The target was a DUF4440 domain-containing protein from the Telluria group, and its site consisted mainly of β-strands with an adjoining helix.

Target sequence, possibly a single domain: MDVQANVNVVKQCYDAFQKGDIASLKSYFDEDISWELPAVPGVDFTGRRHGSARVMEFFEKMGAAQEVNVFEPMEFIAQGSRVVVLGHYAFTVRATGKQFASDWAHIFTVRDGKVTALREFFDTHVAEAAYR

Starting nanobody (VHH): EVQLVESGGGVVQPGGSLRLSCAASGFTLNHRDTYWYRQAAGIERELIASIGIFGKIKYVKSVKGRFTISRDNSENTMYLQMNSLRAEDTGLYYCATPPRPPRNGEIDLHWGQGTLVTVSS

All structures and outcomes were computed, and none was confirmed by experiment. Numbering is sequential along each chain, without an antibody scheme. Initially, the binder's CDR1 lay along target N69 to E72, its CDR2 rested on target F17, Q18 and V68, and its CDR3 reached target H88, Q99 and A101. Each step applied swaps to the current lead, the best binder up to that point.

Step 1 was F27Y+R32G+K58R. Binder R32 had lain against target V70 and formed a salt bridge with E72, while binder F27 and K58 only grazed target E72 and E67, respectively. Modeling suggested that the binder lost much of its affinity. No reliable pose emerged. Losing the salt bridge was a plausible cause, although R32G was not tested alone.

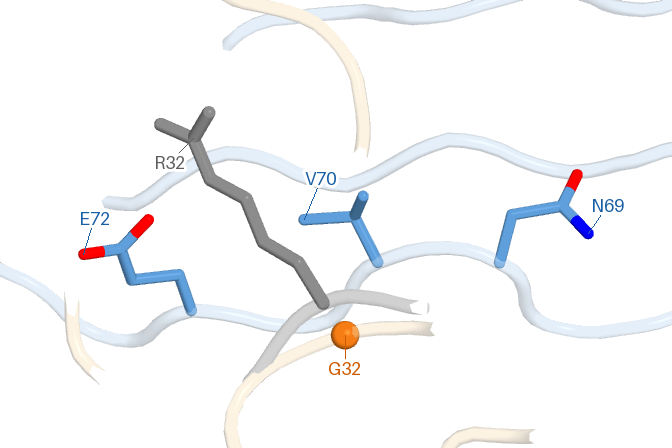
R32G is shown near target N69, V70 and E72, with the old side chain gray, the new residue orange and target residues blue. Each close-up shows one of several predicted models, with close polar atoms joined by dashes; the text goes by what most predictions agree on, which may be fewer bonds.

Step 2, P99T, replaced a CDR3 proline that only brushed target H88. In predicted binding, the variant was far superior, and it became the current lead. The threonine made no closer contact, but binder N104 now met target S102 and hydrogen-bonded to D123 and the D103 backbone, while binder H31 lost its packing against target F71. Removing the proline probably let the loop settle differently.

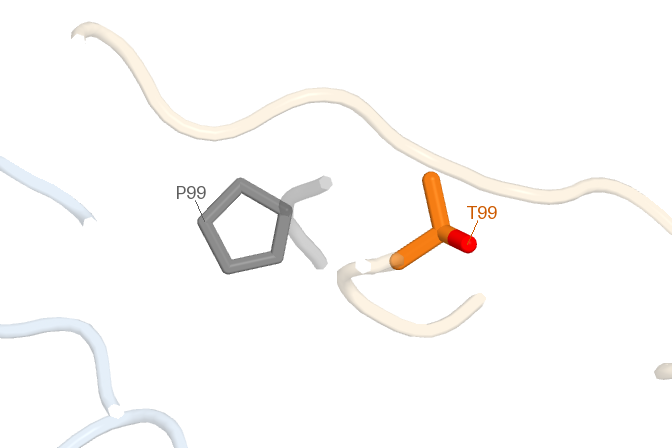
P99T is shown with the old binder laid onto the new pose and no target residue close enough to draw.

Step 3 was D33N. The aspartate had sat near the like charge of target E67 and held N69 through a backbone pairing and a further hydrogen bond. The swap appeared detrimental to predicted binding. Asparagine bonded to target E67 but lost that further bond to N69, and some CDR3 contacts disappeared. These losses presumably outweighed any relief of repulsion.

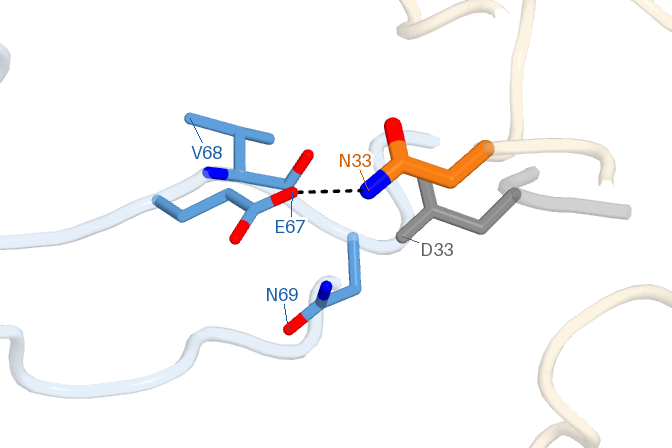
D33N is shown beside target E67, V68 and N69.

Step 4 changed the binder by H31T+N104W+G105L. H31 and G105 had paired with the backbones of target F71 and A101, respectively, and N104 had bonded to target D103 and D123. What followed was a large predicted impairment. Threonine preserved its pairing, but both new CDR3 residues leaned on target V126 without the old hydrogen bonds, suggesting that bulk was a poor substitute.

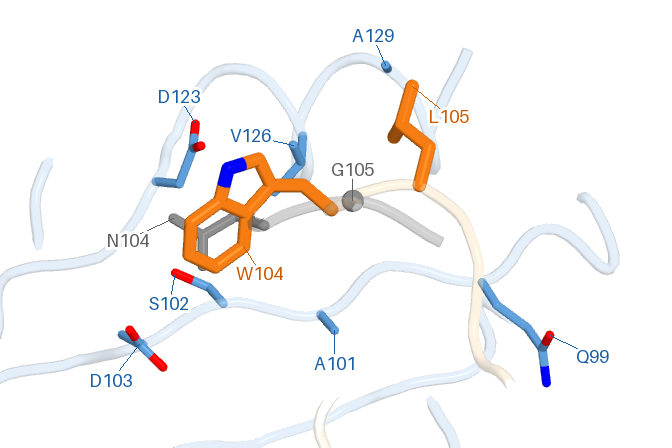
N104W+G105L is shown with target residues including A101, D103, D123 and V126.

Step 5, N104K, altered only the asparagine that touched target S102, D103, D123 and V126. With this swap, modeled binding weakened. Lysine found no stable partner despite the nearby aspartates, and binder G105 lost its bond to target A101. A short amide probably fitted here better than a long, charged chain.

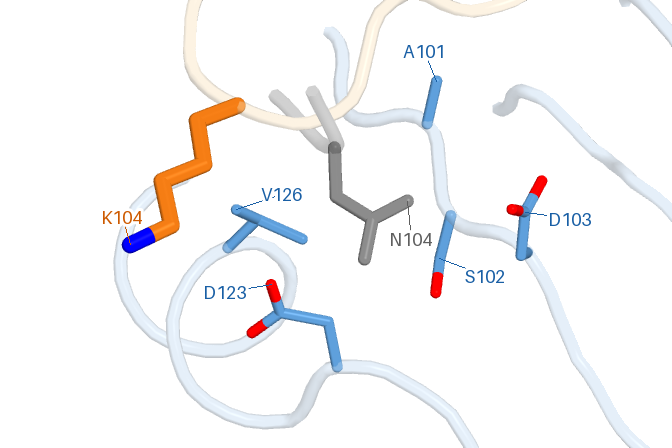
N104K is shown near target A101, S102, D103, D123 and V126.

Step 6 was H31S+R100K+G105N. H31 and G105 had supplied the backbone bonds to target F71 and A101, while R100 had rested on target M74 and H88 and formed a salt bridge with D103. Modeling suggested a large loss of affinity. Serine kept its backbone bond and lysine the bridge, but the arginine's packing, the bond to target A101 and the hydrogen bonds of binder N104 vanished. A disturbed CDR3 may have contributed, though no single swap could be blamed.

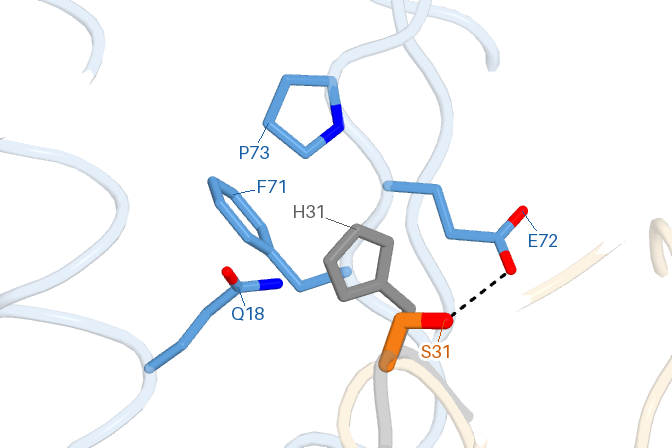
H31S is shown beside target Q18, F71, E72 and P73.

Step 7 was R32K+I53Y+E106S. R32 had engaged target V70 and E72, I53 had touched only target V68, and E106 had skimmed target A101. The variant was predicted to be a superior binder and became the current lead. Lysine and serine reproduced the old contacts, whereas tyrosine spread across target F17, Q18, V68 and F71 and added a backbone hydrogen bond with Q18. Broader coverage of this largely nonpolar patch was a likely explanation, but the gain belonged to the swaps jointly.

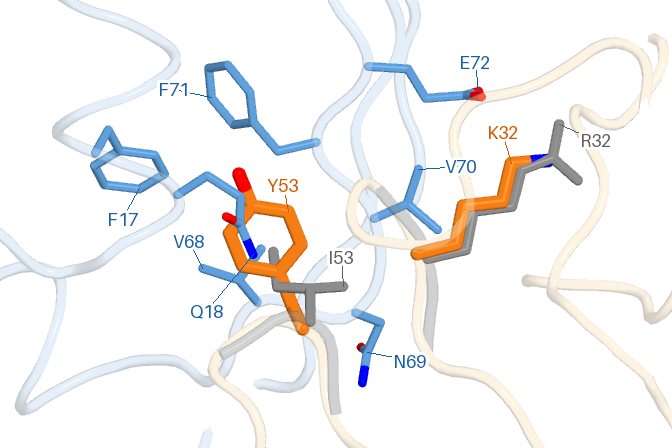
R32K+I53Y is shown with target residues including F17, Q18, V68, F71 and E72.

Step 8, K32Y, replaced the lysine that lay on target V70 and paired with the charge of E72. The swap appeared harmful to modeled binding. Tyrosine retained the packing and hydrogen-bonded to target E72 and H88, but the salt bridge was gone, and binder N30 and Y53 lost contacts with target Q18. A positive charge seemed the better match for the target glutamate.

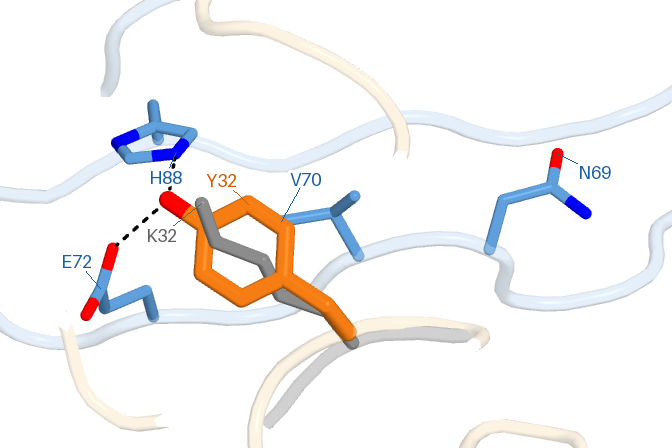
K32Y is shown near target N69, V70, E72 and H88.

Step 9 changed the binder by K32R+G52K+G105D. K32 had bridged to target E72, G52 had lacked a stable partner, and G105 had bonded to target A101. The predicted result was essentially no net effect, so the current lead stayed. Arginine kept the bridge and the new lysine formed another with target E67, while CDR3 lost its bonds to target A101, D123 and the D103 backbone. The gain and losses may have canceled.

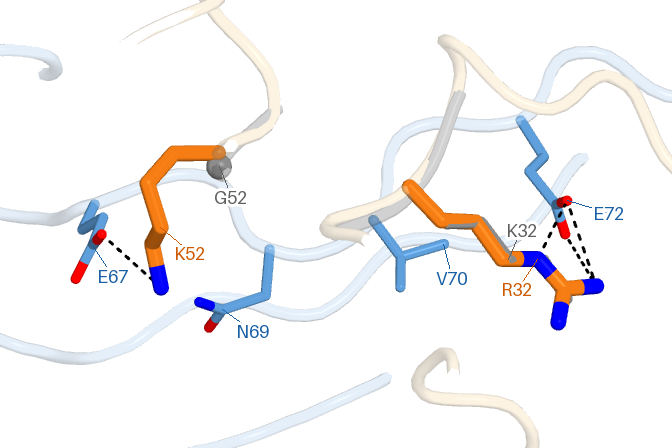
K32R+G52K is shown with target E67, N69, V70 and E72.

Step 10, I107L, exchanged a CDR3 isoleucine that contacted target N69, A90 and Q99. With leucine, computed binding held about steady, and the swap was not kept. Only the contact with target A90 remained, suggesting that the others contributed little.

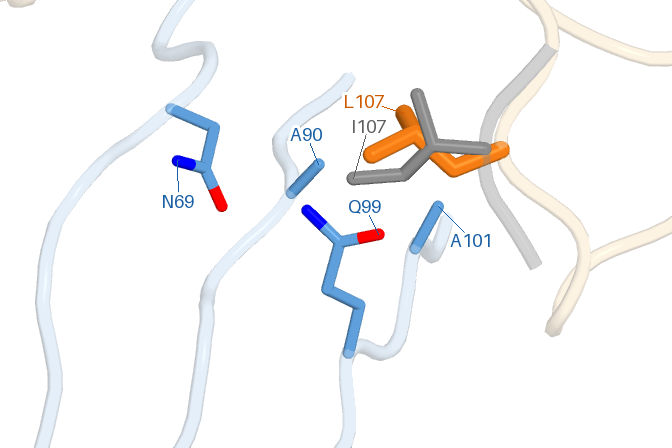
I107L is shown beside target N69, A90, Q99 and A101.

Step 11 was H31D. The histidine had paired with the backbone of target F71 and rested against E72. Modeling suggested that affinity fell sharply. The binder could not be placed with confidence, so no contacts explained the result, although repulsion between the new aspartate and target E72 was plausible.

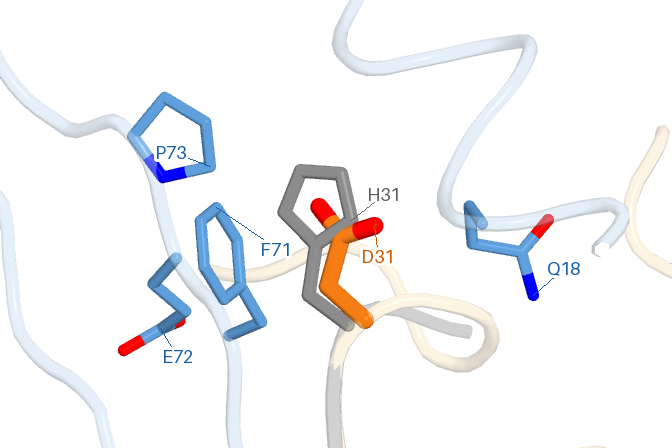
H31D is shown laid onto the earlier design's pose, near target Q18, F71, E72 and P73.

Step 12, Y53R, replaced the ring that covered target F17, Q18, V68 and F71. In expected binding, the variant was far inferior to the current lead. It yielded no dependable pose. A flexible, charged side chain presumably suited this mostly hydrophobic surface less well than either tyrosine or isoleucine.

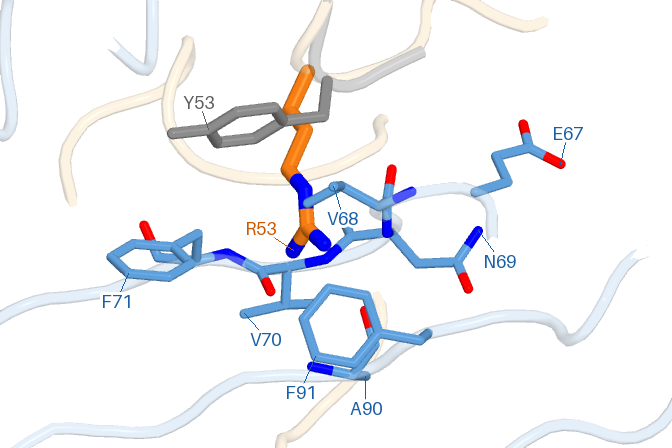
Y53R is shown laid onto the earlier design's pose, with target residues including V68, N69 and F71.

Step 13 was H31S+K32R+D33N, spanning the CDR1 stretch that ran along target N69 to E72. The combination appeared strongly detrimental to predicted binding. The backbone pairings and salt bridge survived, but the additional bond to target N69 was lost, as were contacts of binder N30 and N104. D33N had been unfavorable alone and probably explained part of the decline.

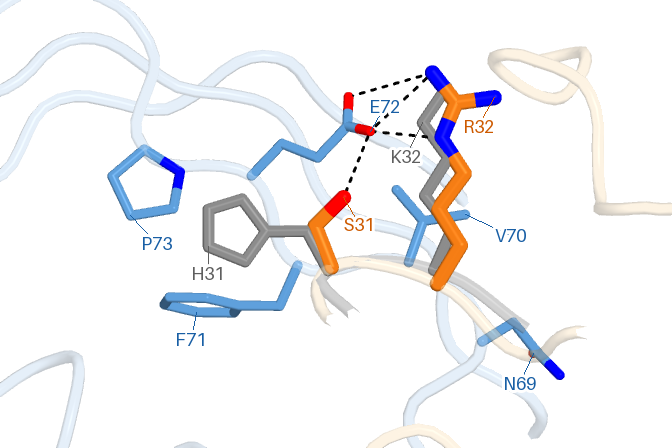
H31S+K32R is shown along target N69 to P73.

Step 14 changed the binder by N30R+H31S+Y53V. N30 had bonded to target Q18, H31 had met target F71 and E72, and Y53 had covered the patch around target F17. Predicted binding was impaired. Arginine formed a salt bridge with target D15 but approached the like charge of K19, serine kept only its backbone bond, and valine reached just target V68 and N69. Reduced packing may have outweighed the new charge pairs, which included binder K58 with target E67.

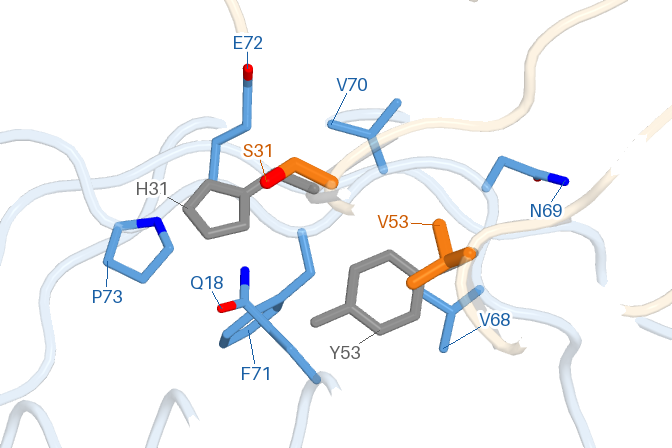
H31S+Y53V is shown with target residues including Q18, V68, N69, F71 and E72.

Step 15, F54M, replaced a CDR2 ring lying against target F17, Q18, G20 and V68. With methionine, modeled binding was roughly unchanged, and the current lead was retained. Only target F17 stayed in contact, so a hydrophobic touch there may have sufficed.

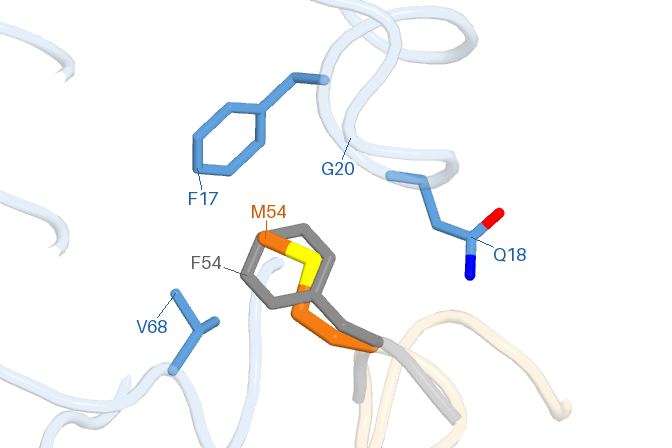
F54M is shown beside target F17, Q18, G20 and V68.

Step 16 was D33N+K58V+P98D. D33 had bonded to target N69, K58 had grazed target E67, and P98 had sat on target V70. Modeling suggested a steep drop in affinity. The pose shifted, with asparagine bonding to the target V68 backbone, the new aspartate to target N69, and valine finding no partner. Binder H31 lost its pairing with target F71. Placing a charge near nonpolar target V70 may have compounded the cost of D33N.

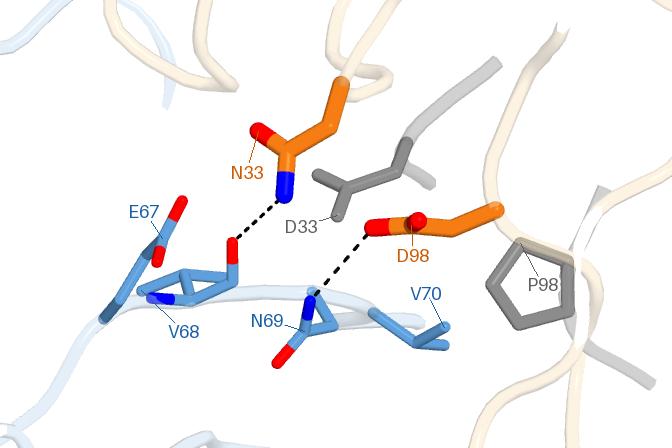
D33N+P98D is shown near target E67, V68, N69 and V70.

Step 17, D33S, shortened the residue that nestled against and hydrogen-bonded to target N69. The variant was predicted to bind less well than the current lead. Serine bonded only to the backbone of target N69 and no longer packed there, while binder R100 and N104 lost contacts. As with asparagine, the cost seemed to extend into CDR3.

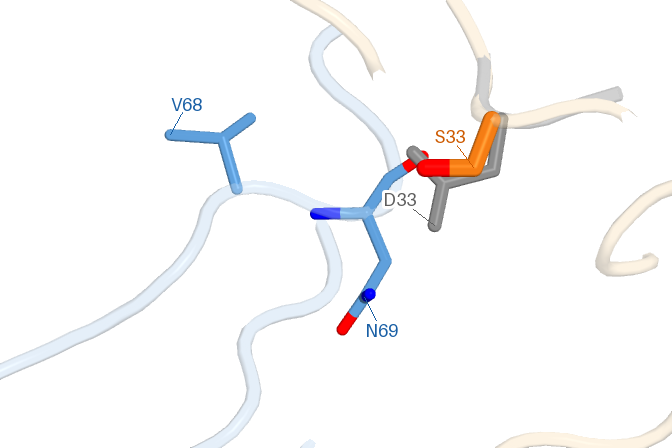
D33S is shown beside target V68 and N69.

Step 18 was K32R+K56E+R100T. K32 had bridged to target E72, K56 had made no lasting contact, and R100 had engaged target M74, H88 and D103. The combination appeared largely inconsequential for predicted binding and was not kept. Arginine preserved the bridge to target E72, glutamate approached the like charge of target E67, and threonine touched only target A101. The contacts did not explain why losing the salt bridge to target D103 was tolerated.

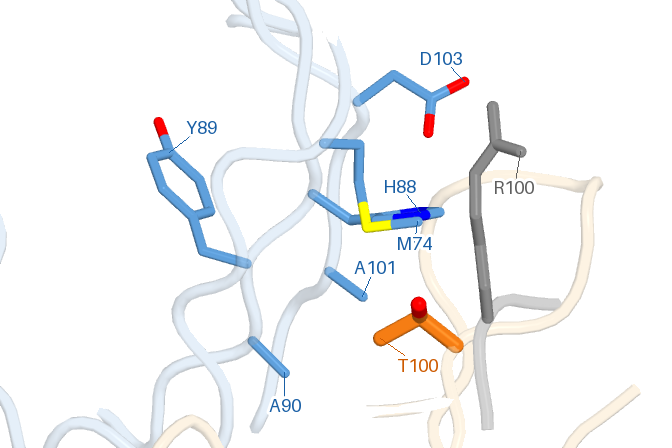
R100T is shown with target residues including M74, H88, A101 and D103.

The best design overall came from step 7. It carried R32K+I53Y+P99T+E106S, had a confidently modeled interface, and was predicted to bind far better than the starting nanobody.

Final sequence: EVQLVESGGGVVQPGGSLRLSCAASGFTLNHKDTYWYRQAAGIERELIASIGYFGKIKYVKSVKGRFTISRDNSENTMYLQMNSLRAEDTGLYYCATPTRPPRNGSIDLHWGQGTLVTVSS

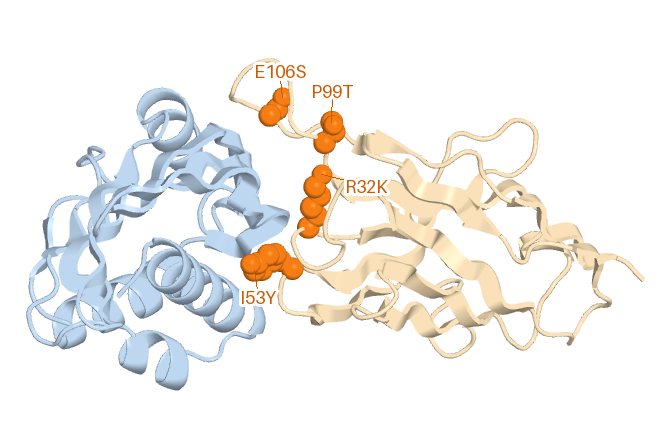
The whole final complex is shown with the target pale blue, the binder pale orange and the side chains that differ from the start as orange spheres.

For this target, the predictions favored a CDR1 whose backbone paired with target N69 and F71. The preferred binder residues were histidine at 31, lysine or arginine at 32 facing target E72, and aspartate at 33 despite nearby target E67. In CDR2, they favored hydrophobic cover for the patch around target F17 and V68, with tyrosine at 53 in the best combination and either phenylalanine or methionine at 54. In CDR3, they favored threonine over proline at 99 and asparagine at 104 facing target D103 and D123. Leucine could replace isoleucine at binder position 107, whereas changes at 100 and 105 were tolerated only in certain combinations.

The predictions argued against aspartate at binder position 31, loss of the positive charge at 32, asparagine or serine at 33, arginine at 53, and long or bulky side chains at 104. They also favored judging each swap across the whole interface, because the largest gain came from a residue that scarcely met the target.